Target, a 4Fe-4S ferredoxin-type domain-containing protein from a Marinimicrobia bacterium: MKKNAEITINEEWCKSCEICVAFCPKKVYEMGRFYPKIVRPEDCTACMLCEKLCPDFAITVTVPDKIEKSQ

Starting binder, a nanobody: QVQLQESGGGLVQPGGSLRLSCAASGRTLNVLLDSWFRQAPGKEREFVAVASRRLGKPFYADSVQGRFTVSRDDAKNTVYLQMNSLKPEDTAVYYCAILQRLSPHRYKFYWGQGTQVTVSA

The site includes target residues I19, A22, F23, L49, K52 and L53 in helices, and K15, C17, E18, P25, K27, C54, P55, D56 and F57 in loops. Residues are numbered sequentially along each chain, with no antibody numbering scheme. All structures and binding effects here are computed, not measured. Every mutation is in the binder and is made on the best design so far.

V50, in CDR2, rests against target F23 and L53. Is predicted binding gained or reduced with V50W?

Result: Reduced. No reliable bound structure emerges. Tryptophan is probably too bulky for the space that valine fills between the two proteins.

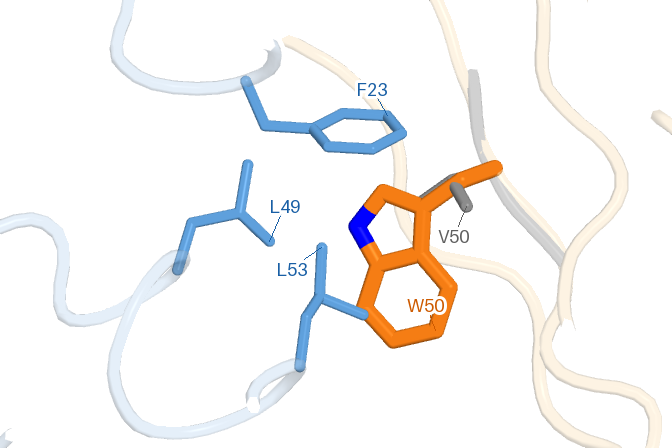
V50W laid onto the earlier design's pose near target F23, L49 and L53, with the old side chain gray, the new one orange and target residues blue. Dashes in these pictures mark polar contacts in a single prediction; only those that persist from model to model count as bonds in the text.

Y107, in CDR3, touches target K15, C17 and P55 and hydrogen-bonds to D56. What is the expected effect of Y107Q on binding?

Result: Little or no effect is expected. Glutamine keeps only the P55 contact, while binder R54 picks up packing against target K52. The tyrosine's hydrogen bond appears to be dispensable.

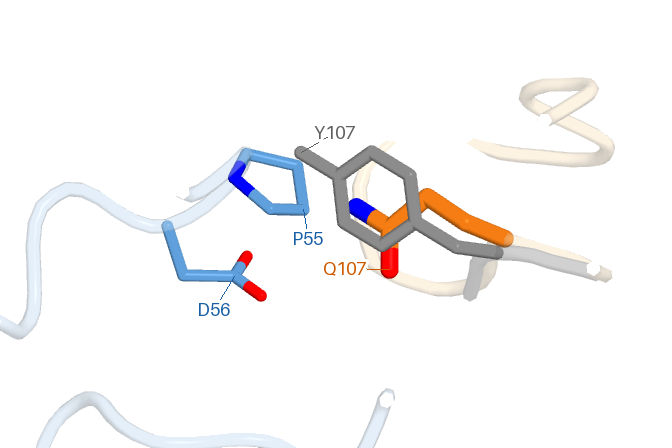
Y107Q near target P55 and D56, with the old binder laid onto the new pose.

Y107F removes just the hydroxyl that bonds to target D56. Which is predicted to bind more tightly, this variant or the best design so far?

Result: The Y107F variant, which is carried forward. The ring still lies against target K15 and C17. Binder L32 gains contact with target P55, and binder F109 loses target I19. A nonpolar ring may settle better without a hydroxyl that must shed water and find a partner.

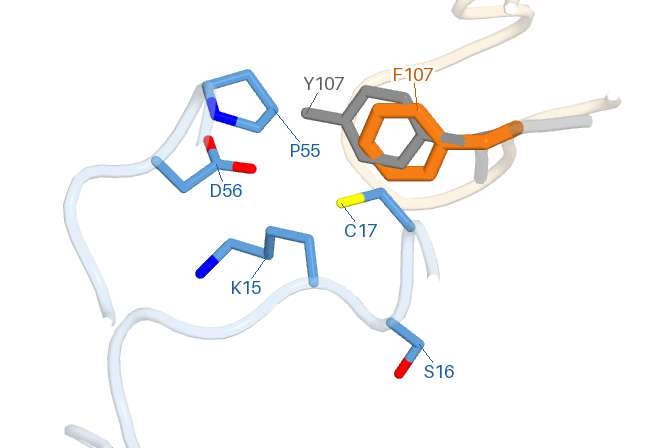
Y107F beside target K15, S16, C17, P55 and D56.

P104, in CDR3, only grazes target K15. Is binding predicted to rise or fall with P104I?

Result: It rises, and P104I is kept. Isoleucine makes a firm contact with K15. Lysine has a long hydrocarbon stem beneath its charged tip, which probably suits a branched nonpolar neighbor.

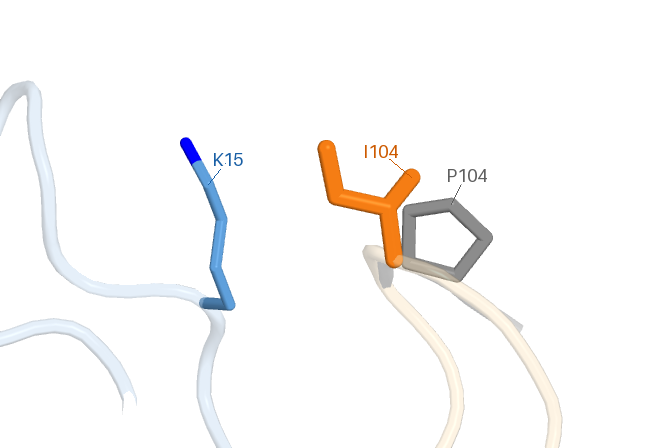
P104I beside target K15.

L55, in CDR2, leans on target K52. What is L55D expected to do to binding?

Result: It is expected to weaken it. Aspartate finds no lasting contact, despite the lysine's opposite charge. Binder R54 loses its hydrogen bond to the target C54 backbone, and binder F37 and E44 let go of target A22 and K27. Leucine's packing seems more useful here than a negative charge.

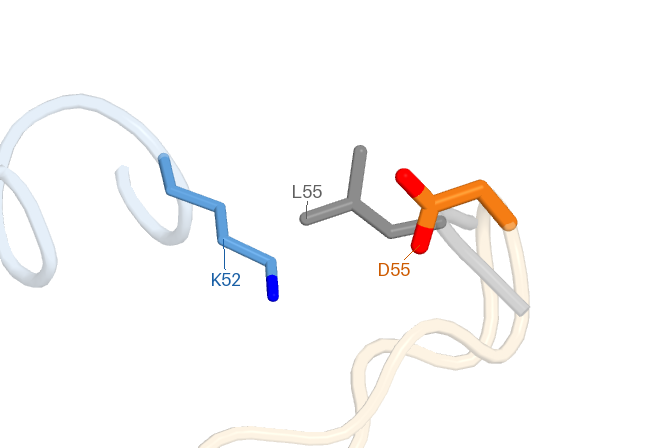
L55D near target K52.

In the best design so far, R101 in CDR3 forms a salt bridge with target D56. Which binds more tightly in the model, that design or its R101K variant?

Result: The best design so far, by a wide margin. The variant cannot be placed on the target with confidence. Lysine keeps the charge, so arginine's reach and its flat tip, with several hydrogen-bond donors, probably matter too.

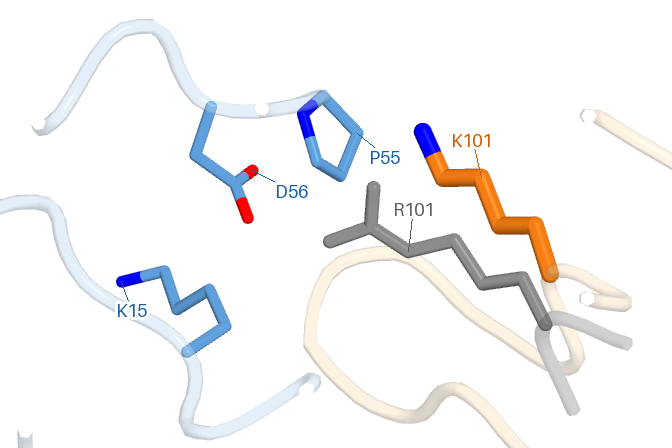
R101K near target K15, P55 and D56.

F107 lies against target K15 and C17. Is predicted binding gained or reduced with F107Y, which restores the tyrosine now that I104 is present?

Result: Greatly reduced. Tyrosine touches target C17 and P55 and again hydrogen-bonds to D56, but binder R101 loses its salt bridge to D56 and binder L32 leaves P55. The hydroxyl may compete with the arginine for the same aspartate, so a new hydrogen bond could displace a more valuable interaction.

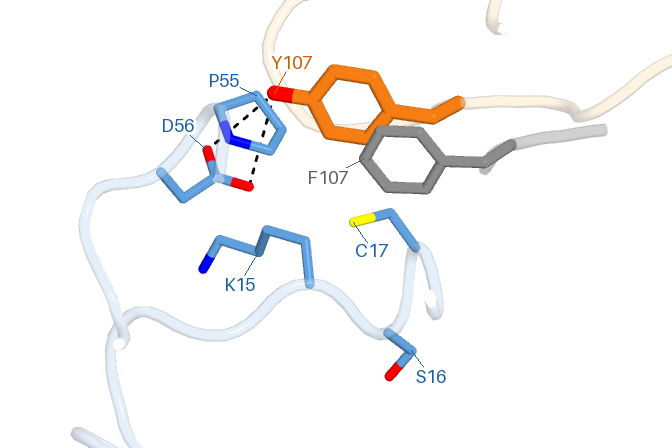
F107Y beside target K15, S16, C17, P55 and D56.

R54, in CDR2, hydrogen-bonds to the backbone of target K52 and C54 and rests on F57. How is R54L expected to affect binding?

Result: It is expected to diminish it. Leucine touches only target L53. Nearby contacts shuffle: binder L55 gains L53, and binder F59 trades target K52 and L53 for C47. Leucine's side chain cannot donate hydrogen bonds to backbone carbonyls, which likely explains the loss.

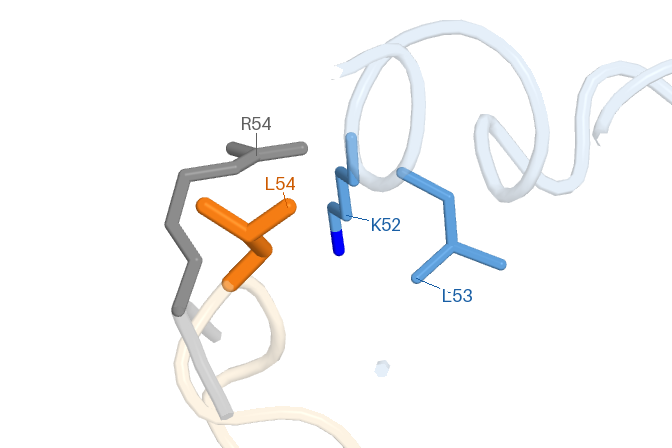
R54L near target K52 and L53, with the old binder laid onto the new pose.

V50 still contacts target F23 and L53. With F107 and I104 in place, which is predicted to bind more tightly, a V50W variant or the best design so far?

Result: The best design so far, by a long way. Again no dependable complex is obtained. The CDR3 mutations do not seem to have made room for a large ring here.

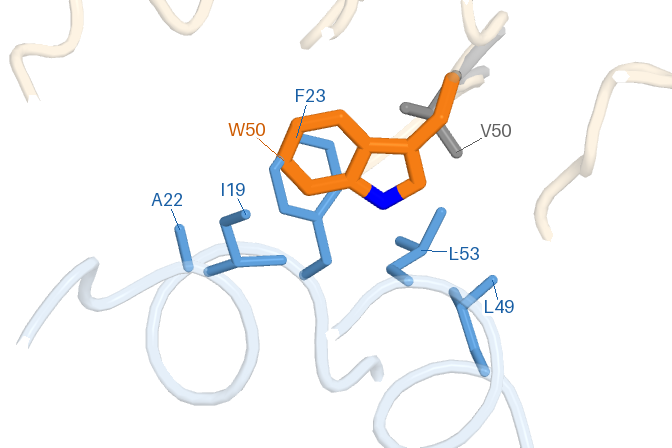
V50W laid onto the earlier design's pose near target I19, A22, F23, L49 and L53.

L99, in CDR3, sits against target I19. Does modelled binding improve or decline with L99V?

Result: It improves, and L99V is carried forward. Valine keeps the I19 contact. Binder V50 gains target L49, binder R54 gains L53, and binder F47 moves from L49 to P25, while the F37 contact with target A22 and the E44 contact with K27 lapse. The shorter side chain may let the surfaces seat more comfortably.

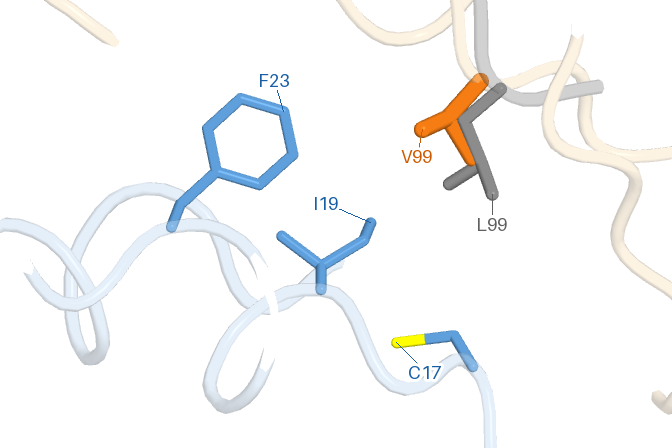
L99V beside target C17, I19 and F23.

K57, in CDR2, has no persistent contact with the target. What is the expected effect of K57E?

Result: Essentially none is expected, and K57 stays. Glutamate makes no lasting contact either, which is probably why reversing the charge matters so little.

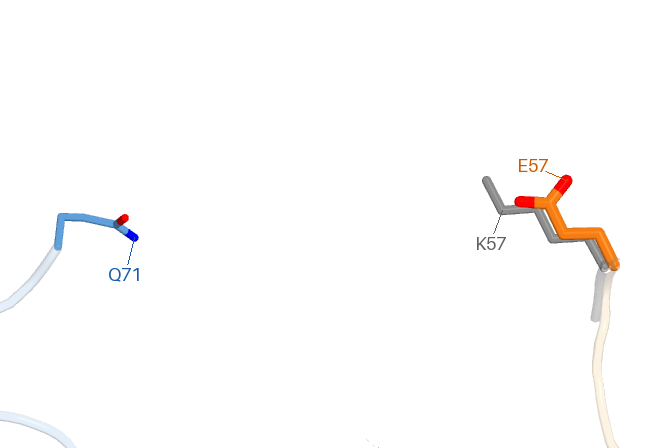
K57E shown with target Q71.

L55 now touches target L49, K52 and L53. Which is computed to bind more tightly, the L55M variant or the best design so far?

Result: The best design so far. Methionine keeps only L53, and binder F47 and R54 lose their packing on target P25 and L53, respectively. Taken with L55D, this suggests that leucine's branched shape matters as well as its nonpolar character.

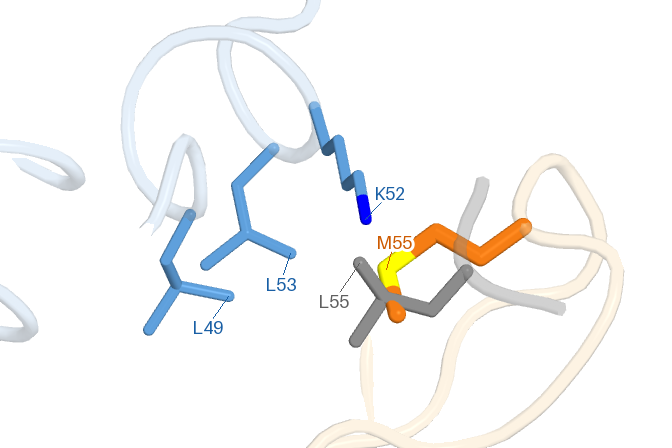
L55M near target L49, K52 and L53.

R101 remains paired with target D56. Is predicted binding gained or reduced with R101S?

Result: Sharply reduced. Serine holds no stable contact. Binder L32 leaves target P55, V50 leaves L53, and R54 loses its bond to the K52 backbone. New contacts from binder L33, F37 and R45 do not compensate. As with lysine, the likely cause is the loss of arginine's particular fit to D56.

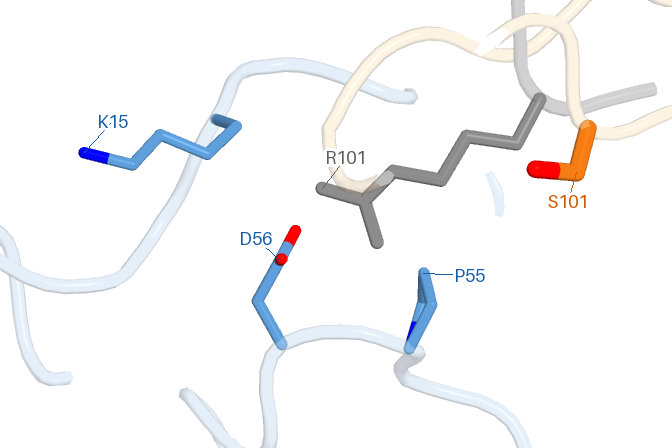
R101S near target K15, P55 and D56.

R54 bonds to the backbone of target K52 and C54 and now lies against both L53 and F57. What should R54W do to predicted binding?

Result: It is expected to lower it. Tryptophan finds no consistent contact, although binder L33, R45 and F47 each gain one elsewhere. Like leucine, it apparently cannot replace arginine's hydrogen bonds to the target backbone.

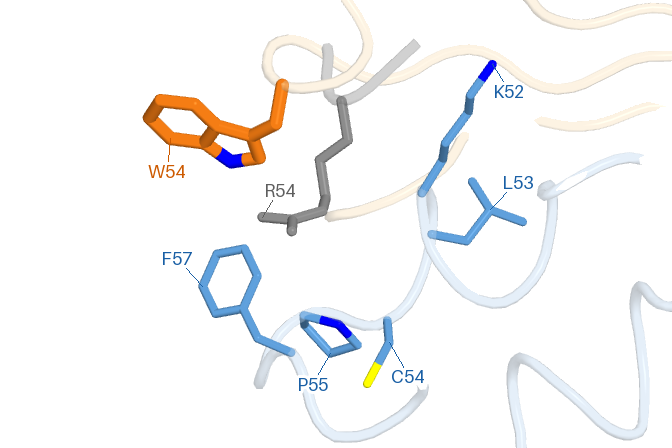
R54W near target K52, L53, C54, P55 and F57.

P58, in CDR2, makes no regular contact with the target. Which is predicted to bind more tightly, the P58T variant or the best design so far?

Result: The P58T variant, which is kept. Threonine has no lasting target contact either. Binder framework residues regain contacts, F37 with target A22, and E44 and R45 with target K27, while the three contacts that appeared with L99V disappear. Removing proline may relax the CDR2 backbone, but the contacts alone do not explain the gain.

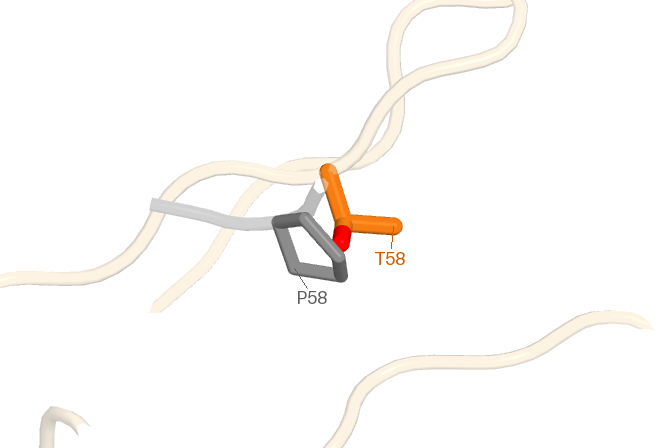
P58T, with no target residue close enough to be drawn.

F109, in CDR3, covers target E18, I19 and A22. Is binding predicted to rise or fall with F109H?

Result: Neither; it is about the same, and F109 stays. Histidine keeps E18, gives up I19 and A22, and hydrogen-bonds to the target C17 backbone. The polar bond may roughly offset the lost packing.

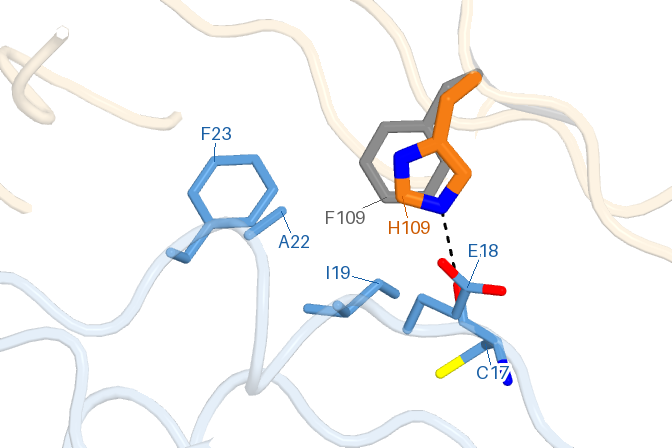
F109H beside target C17, E18, I19, A22 and F23.

F107 now rests on target K15, C17 and P55. What is the expected effect of F107D?

Result: It is expected to diminish binding severely. Aspartate keeps only C17 and sits close to the like charge of target D56. Binder I104 and H105 lose target K15, and binder V99 loses F23. Neutral glutamine was tolerated in place of tyrosine, so charge repulsion probably adds to the cost of losing the ring.

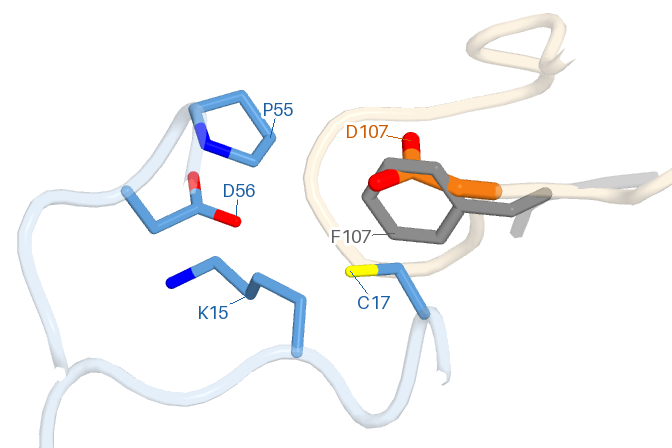
F107D near target K15, C17, P55 and D56.

The best design overall carries P58T+L99V+P104I+Y107F. It is predicted to bind far better than the starting nanobody, and its interface is modelled with confidence.

Final binder: QVQLQESGGGLVQPGGSLRLSCAASGRTLNVLLDSWFRQAPGKEREFVAVASRRLGKTFYADSVQGRFTVSRDDAKNTVYLQMNSLKPEDTAVYYCAIVQRLSIHRFKFYWGQGTQVTVSA

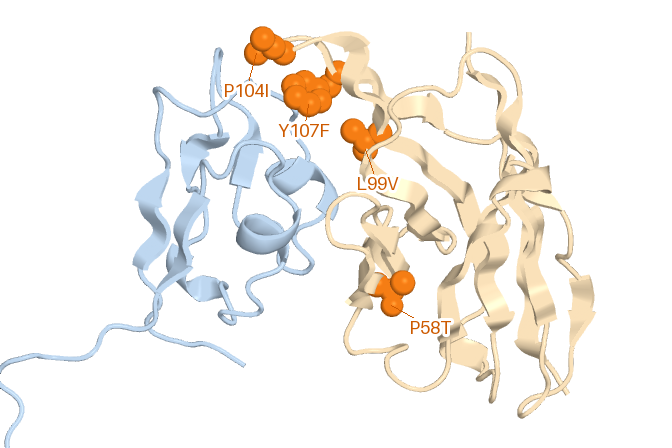
The whole final complex, with the target pale blue, the binder pale orange and the side chains that differ from the start as orange spheres.

Against this target, the predictions favor close nonpolar packing on I19, F23, L49 and L53, supplied by binder L33, F37, F47, V50, F59 and V99. Of these, only 50 and 99 were varied, and valine does better than the larger residue tried at each. Leucine is preferred at binder 55, next to target K52. Around target K15, C17 and P55, the models favor isoleucine at binder 104 and phenylalanine at 107.

Two binder arginines appear to anchor this packing: R101 pairs with target D56, and R54 bonds to the backbone of target K52 and C54. No replacement tried matches either one. Threonine is favored over proline at binder 58, apparently indirectly, while 57 tolerates either charge and 109 accepts histidine.

The predictions argue against tryptophan at binder 50, aspartate or methionine at 55, and, at 107, a hydroxyl that may compete for target D56 or a negative charge that would repel it.